User: How can an antibody grip a site that mixes greasy side chains, exposed loop backbone and a charged arginine? The target is a bacterial MoaD/ThiS family protein.

Target sequence: MAKVIIPFPLRKYAGNRREVIIDGDNLKETMELLLRQYPGLETINHDSALLSIFINNRLIRTGSEKWDTFILNNEDEIALIIPIAGG

Starting antibody Fv: VH: QVQLVQSGAEVKKPGSSVKVSCKASGGDFRKMGISWVRQAPGQGLEWMGSILRIYDIVNYAQKFQGRVTITADESTSTAYMELSSLRSEDTAVYYCARLHKFSLDHWGQGTLVTVSS VL: DIQMTQSPSSVSASVGDRVTITCRASQGVNVLFNWYQQKPGKAPKLLIYAADELQSGVPSRFSGSGSGTDFTLTISSLQPEDFATYYCQQTMSAWTFGQGTKVEIK

A model of the two together, with the target as the first chain:
């Protein structure tokens, strides 16, 4: 199970949670399961130039076509980042 | 290919406001992030704020909070930056730029705003 | 705010030289970091994004490296058209630019 950290402006679409636990085997499956559980996050389900994904502080540099190559372990952290400046 | 075309130069008095336009072409405007960056004569670059329509977010640099308003009109593919309560130190070239992959990959030609009494 | 400090402030070099510009962030920015080129009277042009990714249409003589707080832009063989001011930028928080490095051709 991986922890998905939700950017603050999008938390209203994730039950107002900072983080959610998703039981996916890889990044692609985890993102698909996240959107099934929280459909309001659909705006992040694209190869958007306005979303970055970090797994354990490492930037995922590939597009969604290779997300199935990122195998997830228990306690892995997936940070979803949008390009907002501040807080 | 993305292009950003800005409105022309303006001369303003202290205490007034300016609204600079930035018309985008060559892409899907709703999915574009647009950022505003200014450059005072002989100085470096200063980010003012960004609009991300796909997320319904407008984010301002703290220095400009309360004086700057950034908007977008999807029907004309145009972003706007309005700066109020102008001072002489607001004299600068104002750029719009497309935000893409956490970088500014296409820039408008710049709009000189001169604030003088 | 995260301060970006560039070194050197200026450099004078000959065509063909290797030029290295450094930028230090006051706090870690991971790889959320870019390099821009600006020629007099022109808008900035993106060179490098995500610390080391070359922007489309940028010559391969430009390269970037670094992560965290220390970043480098390298021009492997300086060309006459590379006369410009170079800016670093972080996009981790409250976006800030470095003060610029002017590259002058001898």
């Amino acid at each position: 199970m991986a922890k998905v950290i939700i950017p603050f402006p999008l938390r209203k679409y994730a039950g107002n949670r900072r983080e959610v636990i998703i039981d996916g085997d890889n990044l692609k499956e985890t993102m698909e399961l996240l959107l099934r559980q929280y459909p309001g996050l659909e705006t992040i389900n694209h190869d958007s130039a306005l979303l970055s994904i970090f797994i354990n502080n490492r930037l995922i540099r590939t597009g969604s076509e290779k997300w199935d190559t990122f195998i997830l372990n228990n306690e892995d952290e997936i940070a979803l980042i949008i390009p907002i400046a501040g807080g | 290919q993305v292009q950003l075309v800005q409105s022309g130069a303006e001369v303003k008095k202290p205490g007034s406001s300016v609204k600079v336009s930035c018309k985008a072409s060559g892409g899907d405007f709703r999915k574009m992030g647009i950022s505003w960056v200014r450059q005072a004569p002989g100085q470096g670059l200063e980010w003012m704020g960004s609009i991300l329509r796909i997320y319904d977010i407008v984010n301002y640099a703290q220095k400009f909070q309360g004086r700057v308003t950034i908007t977008a009109d999807e029907s004309t593919s145009t972003a706007y930056m309005e700066l109020s309560s102008l001072r002489s130190e607001d004299t600068a070239v104002y750029y719009c730029a497309r935000l893409h992959k956490f970088s500014l990959d296409h820039w408008g030609q710049g709009t000189l705003v001169t604030v003088s009494s | 705010d995260i301060q970006m400090t560039q070194s050197p402030s200026s450099v004078s070099a000959s065509v063909g030289d290797r030029v290295t510009i450094t930028c230090r962030a006051s706090q870690g920015v991971n790889v959320l970091f870019n390099w821009y080129q600006q020629k007099p009277g022109k808008a900035p042009k993106l060179l490098i994004y995500a610390a080391d990714e070359l922007q489309s249409g940028v010559p391969s003589r430009f390269s970037g490296s670094g992560s965290g707080t220390d970043f480098t832009l390298t021009i492997s063989s300086l060309q006459p058209e590379d006369f410009a001011t170079y800016y670093c930028q972080q996009t981790m928080s409250a976006w800030t630019f470095g003060q610029g490095t002017k590259v002058e051709i001898k």

Advisor: Nonpolar surfaces need close packing, while polar groups need partners to replace the water they lose. Every structure and binding outcome here is computed, not measured. Numbering runs sequentially along each chain; antibody residues carry VH or VL, and unlabelled residues are the target's.

User: VH Lys101 lies against Ala49, their backbones hydrogen-bonded, and VL Asp52 forms a salt bridge with Arg61. Does VH Lys101Leu with VL Asp52Ala improve binding, or is it a liability?

Advisor: It's a predicted liability. Leucine keeps the Ala49 contacts, but alanine lets go of Arg61, and some neighbouring contacts fade. The lost salt bridge may contribute, though neither substitution is tested alone.

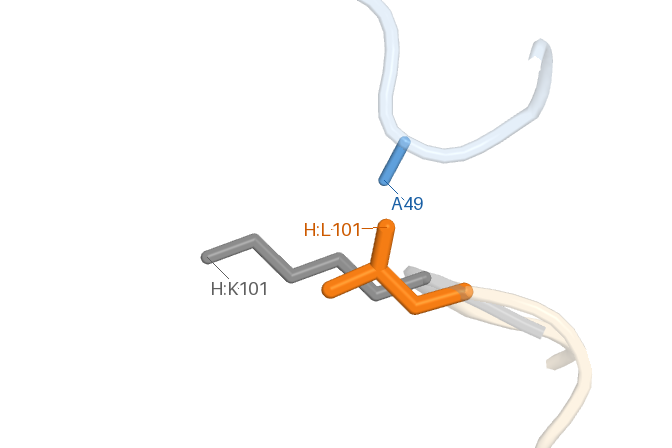
VH Lys101Leu beside Ala49, with the old side chain gray, the new one orange and the target blue. The close-ups each come from a single predicted structure, whose polar contacts are dashed; the text follows the consensus of the predictions, so the two can differ.

User: VL Asn30 touches Phe54 and hydrogen-bonds to the Asn57 backbone; VL Glu53 pairs with Arg61. Might VL Asn30Ile with VL Glu53Asp bind more poorly?

Advisor: Yes, much poorer binding is expected. Aspartate keeps the salt bridge and isoleucine still meets Phe54, but a hydrocarbon side chain cannot hydrogen-bond to Asn57, which is the likelier problem.

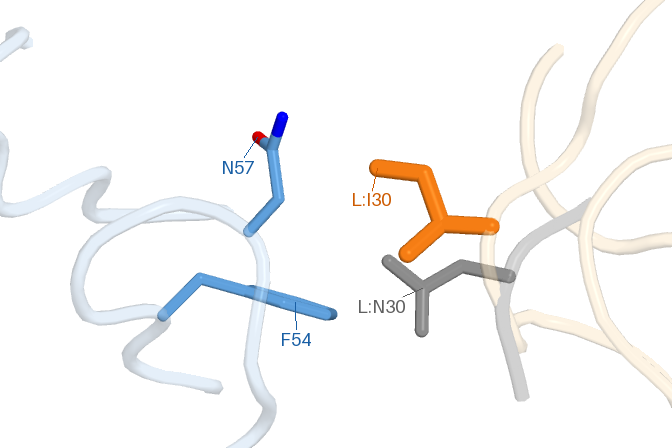
VL Asn30Ile with Phe54 and Asn57.

User: VH Asn59 hydrogen-bonds to the Ala85 backbone, and VH Leu99 rests on Pro83. What do VH Asn59Asp and VH Leu99Phe do to binding?

Advisor: They impair it in the prediction. Aspartate bonds to the backbone of both Ala85 and Gly86, and phenylalanine reaches Leu50 as well as Pro83. These added contacts don't explain the decline.

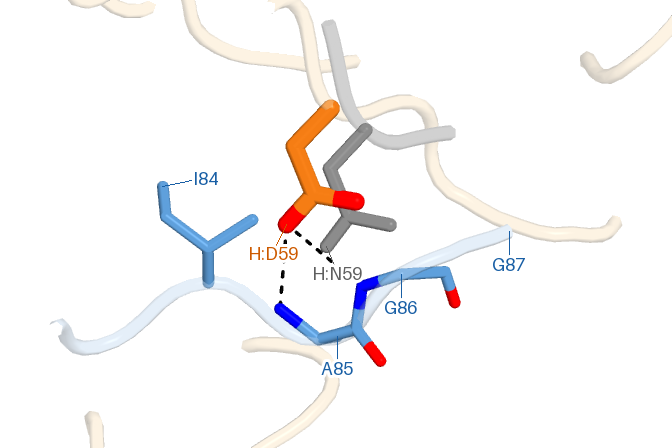
VH Asn59Asp beside target residues Ile84 to Gly87.

User: VL Val31 touches Leu59, and VL Trp95 lies against Pro83 and Ala85. True or false: VL Val31Phe with VL Trp95Tyr weakens binding.

Advisor: True, it is predicted to be far weaker, with no reliable placement on the target. Crowding near Leu59 or reduced coverage of Pro83 could be responsible, but that is conjecture.

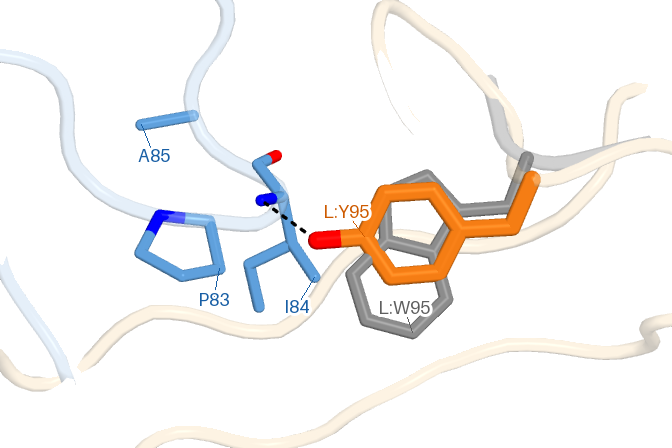
VL Trp95Tyr with Pro83, Ile84 and Ala85.

User: VH Phe102 nestles among Ser52, Ile81, Ile82 and Pro83, and the VL Ala50 backbone bonds to Arg61. Would VH Phe102Tyr, VL Ala50Met and VL Trp95His, replacing the indole on Pro83 and Ala85, hold more firmly?

Advisor: No, far less firmly, by prediction. Tyrosine touches Leu51 and hydrogen-bonds to Ser52 but leaves both isoleucines. Histidine bonds to the Pro83 backbone and trades Ala85 for Ile84, while methionine adds Leu59. The new polar bonds probably don't repay the lost nonpolar packing.

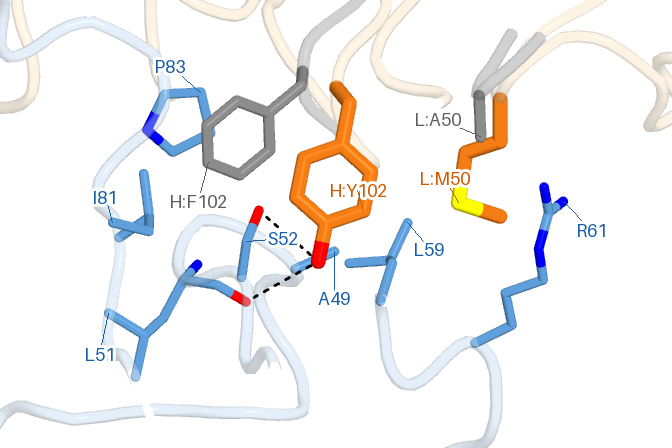
VH Phe102Tyr and VL Ala50Met with nearby residues including Ser52, Leu59, Arg61, Ile81 and Pro83.

User: VL Leu32 leans on Phe54, while VL Met92 has no lasting target contact. Can VL Leu32Gln and VL Met92Leu, with VH Phe102Tyr at the Ile81–Pro83 patch, out-bind the parent sequence?

Advisor: No, the variant is predicted to fall far short and has no dependable pose. Adding polar groups at two greasy contacts is a plausible cause.

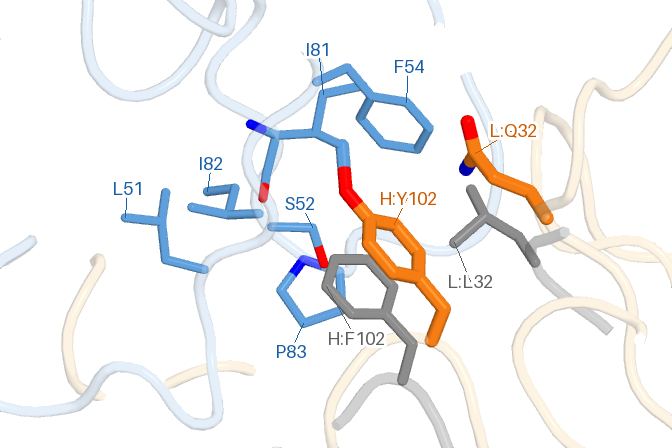
VH Phe102Tyr and VL Leu32Gln with nearby residues including Ser52, Phe54, Ile81 and Pro83.

User: VH Ile57 touches Pro9 and Ile84. Is VH Ile57Trp a help or a liability alongside VL Val31Tyr, at the Leu59 contact, and the noncontacting VL Met92Leu?

Advisor: The combination is a large predicted liability. Tryptophan keeps the old partners and adds Ile82, while tyrosine leaves Leu59 for Arg61. Both rings tried at VL 31 appear in poor variants, so a compact residue may fit better.

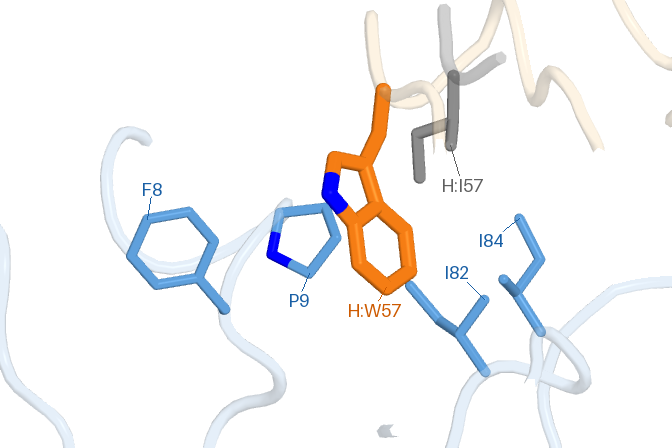
VH Ile57Trp with Phe8, Pro9, Ile82 and Ile84.

User: VH Tyr55 covers Leu10, Thr43, Leu50 and Ile82 and bonds to the Leu50 backbone. Might VH Tyr55Asp bind more poorly, paired with VL Ala50Ser at the backbone bond to Arg61?

Advisor: Yes, poorer binding is expected. Serine preserves that bond. Aspartate finds a salt bridge with Lys12 and a hydrogen bond with Tyr13, but abandons the largely nonpolar patch, which probably matters more.

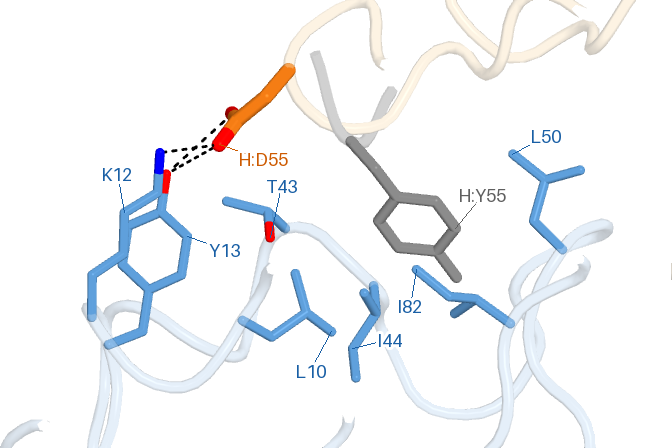
VH Tyr55Asp with nearby residues including Leu10, Lys12, Tyr13, Thr43, Leu50 and Ile82.

User: VH Met32 only grazes Leu50, and VH Asn59 bonds to the Ala85 backbone. What does VH Met32Asn with VH Asn59Asp do?

Advisor: It enhances predicted binding, and this variant becomes the parent sequence. Asparagine just brushes Ala49 and Leu50. Aspartate lies along Ile84, Ala85 and Gly86, hydrogen-bonding to the backbone of the latter two; a carboxylate suits exposed backbone NH groups. VH Tyr55 now bonds to Ser48 instead of Leu50. Since the same aspartate fared worse alongside VH Leu99Phe, its companion substitution seems to matter.

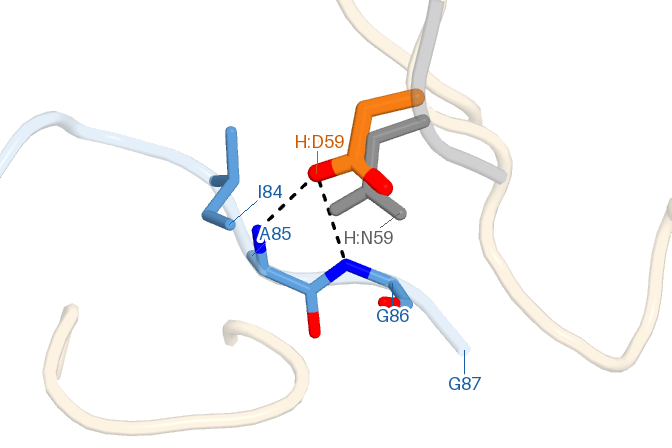
VH Asn59Asp with Ile84, Ala85, Gly86 and Gly87.

User: VH Phe102 still contacts Ser52 and Ile81 through Pro83, and VL Asn30 still meets Phe54 and Asn57. True or false: VH Phe102Met with VL Asn30Val weakens binding.

Advisor: True, and the predicted loss is large. Methionine retains only Ile81 and Pro83, and valine keeps Phe54 without the Asn57 bond. Either poorer filling or the missing bond could account for it.

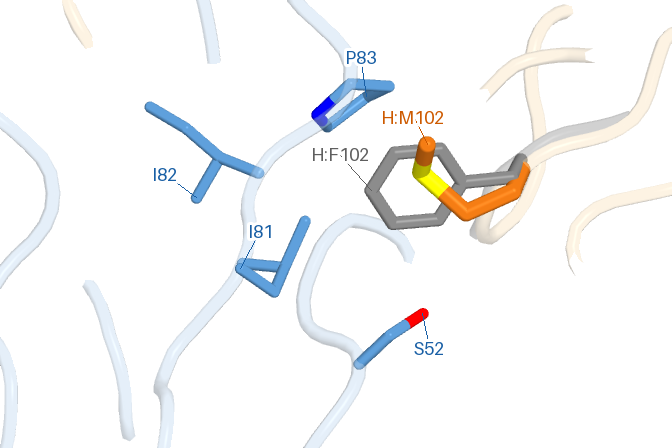
VH Phe102Met with Ser52, Ile81, Ile82 and Pro83.

User: VH Gly33 skims Leu50, VH Tyr55 covers the Leu10 patch, and VL Asn30 bonds to Asn57. Would VH Gly33Asp, VH Tyr55Ile and VL Asn30Tyr give a firmer hold?

Advisor: No, the predicted hold is far weaker, and no trustworthy complex emerges. A charge near Leu50, a missing ring and a lost amide are all possible causes.

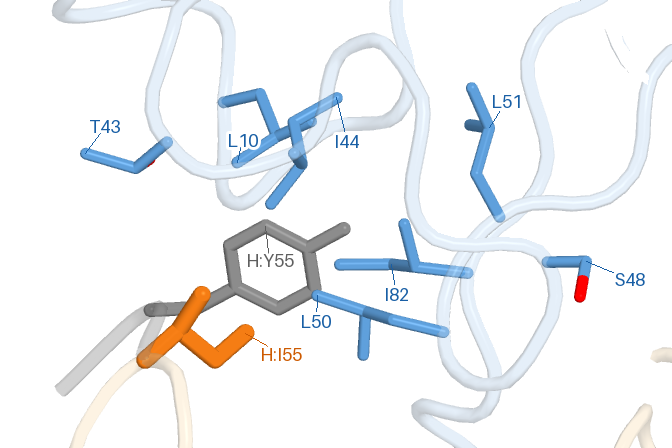
VH Tyr55Ile with nearby residues including Leu10, Thr43, Ser48, Leu50 and Ile82.

User: VH His100 touches Ala49. Can VH His100Leu out-bind the parent sequence when VL Asn30Val also replaces the amide at Phe54 and Asn57?

Advisor: No, it falls far short in the prediction. Leucine keeps Ala49 and valine keeps Phe54, but the Asn57 bond disappears, as does VL Leu32's contact with Ile81. The recurring loss at Asn57 suggests that bond is important.

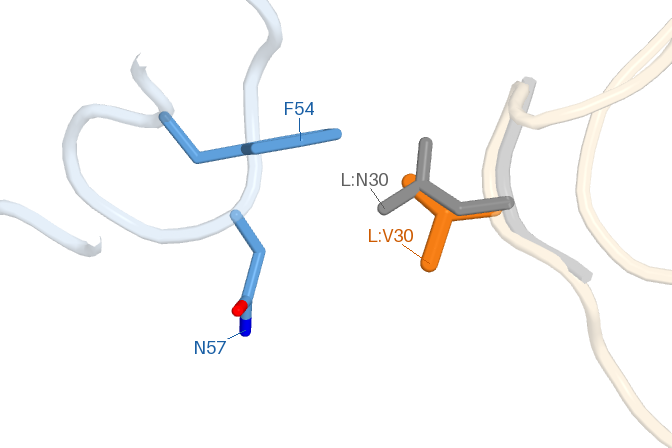
VL Asn30Val with Phe54 and Asn57.

User: VH Asp59 holds the Ala85–Gly86 backbone, VH His100 meets Ala49, and VL Trp95 covers Pro83 and Ala85. Do VH Asp59Asn, VH His100Arg and VL Trp95Phe help or hinder?

Advisor: They are predicted to hinder greatly. Arginine keeps Ala49, but asparagine loses the backbone bonds and phenylalanine retains only Pro83. VH Lys101 also loses bonds to Ser48 and Leu51. A looser grip on the target's tail may be part of the cause.

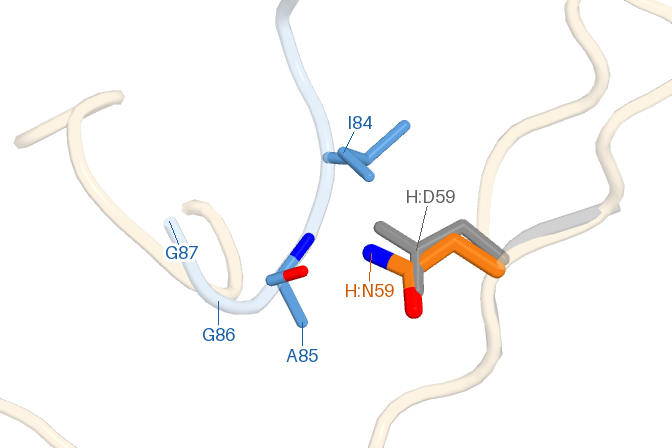
VH Asp59Asn beside target residues Ile84 to Gly87.

User: VH Tyr55 covers Leu10, Thr43, Leu50 and Ile82 and bonds to Ser48, while VH His100 touches Ala49. Might VH Tyr55Trp with VH His100Tyr bind more poorly?

Advisor: No, binding should be similar, so the parent sequence stays. Tryptophan covers the same patch and bonds to Thr43 instead, tyrosine keeps Ala49, and some packing on Gly86 is lost. The new rings apparently do much the same work as the old.

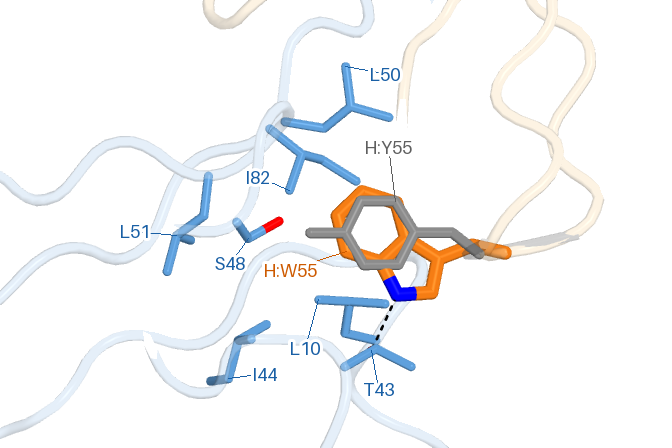
VH Tyr55Trp with nearby residues including Leu10, Thr43, Ser48, Leu50 and Ile82.

User: VL Asp52 and VL Glu53 both form salt bridges with Arg61. What do VL Asp52Gln and VL Glu53Asp do, together with VH Tyr55Trp at the Leu10 patch?

Advisor: They enhance predicted binding, and all three are kept. Glutamine lies against Arg61 while aspartate maintains a salt bridge. Tryptophan again covers its patch and bonds to Thr43, and packing on Gly86 again fades. The previous tie hints that the VL pair helps, perhaps because one acid satisfies Arg61 with less repulsion between neighbours, but no variant isolates this.

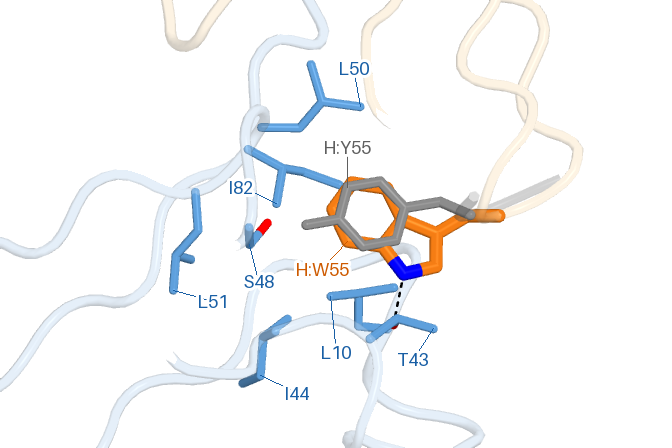
VH Tyr55Trp with surrounding residues including Leu10, Thr43, Leu50 and Ile82.

User: Which design is best overall?

Advisor: That last variant, which has a confidently modelled interface and is predicted to bind far better than the start. It carries VH Met32Asn, VH Tyr55Trp, VH Asn59Asp, VL Asp52Gln and VL Glu53Asp.

Final sequence: VH: QVQLVQSGAEVKKPGSSVKVSCKASGGDFRKNGISWVRQAPGQGLEWMGSILRIWDIVDYAQKFQGRVTITADESTSTAYMELSSLRSEDTAVYYCARLHKFSLDHWGQGTLVTVSS VL: DIQMTQSPSSVSASVGDRVTITCRASQGVNVLFNWYQQKPGKAPKLLIYAAQDLQSGVPSRFSGSGSGTDFTLTISSLQPEDFATYYCQQTMSAWTFGQGTKVEIK

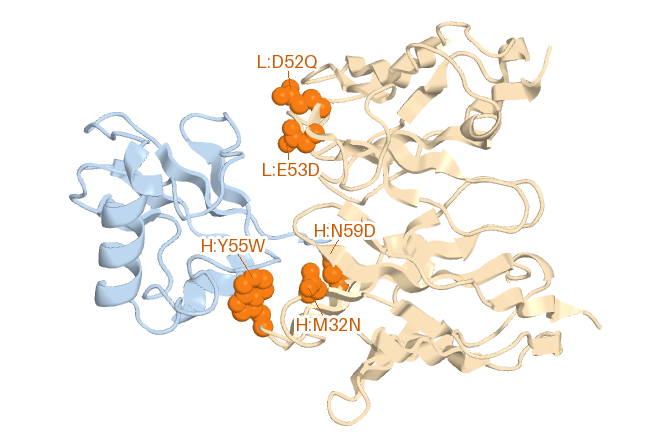
The final complex, with the target pale blue, the binder pale orange and side chains that differ from the start as orange spheres.

User: What does this target want from a binder?

Advisor: The predictions favor aromatic cover for its nonpolar patches: tryptophan or tyrosine at VH 55 over Leu10, Leu50 and Ile82, phenylalanine at VH 102 against Ile81 through Pro83, and tryptophan at VL 95 on Pro83 and Ala85. Around these, they favor VL Asn30 for the Asn57 backbone, VH Asp59 for the Ala85 backbone when paired with VH Asn32, and an acid at VL 53 with glutamine beside it for Arg61.

They disfavor variants that remove the VL 30 amide, shrink those aromatics, add a hydroxyl at VH 102 or put a ring at VL 31, even when new contacts appear. Because the substitutions always come in groups, each preference remains an inference.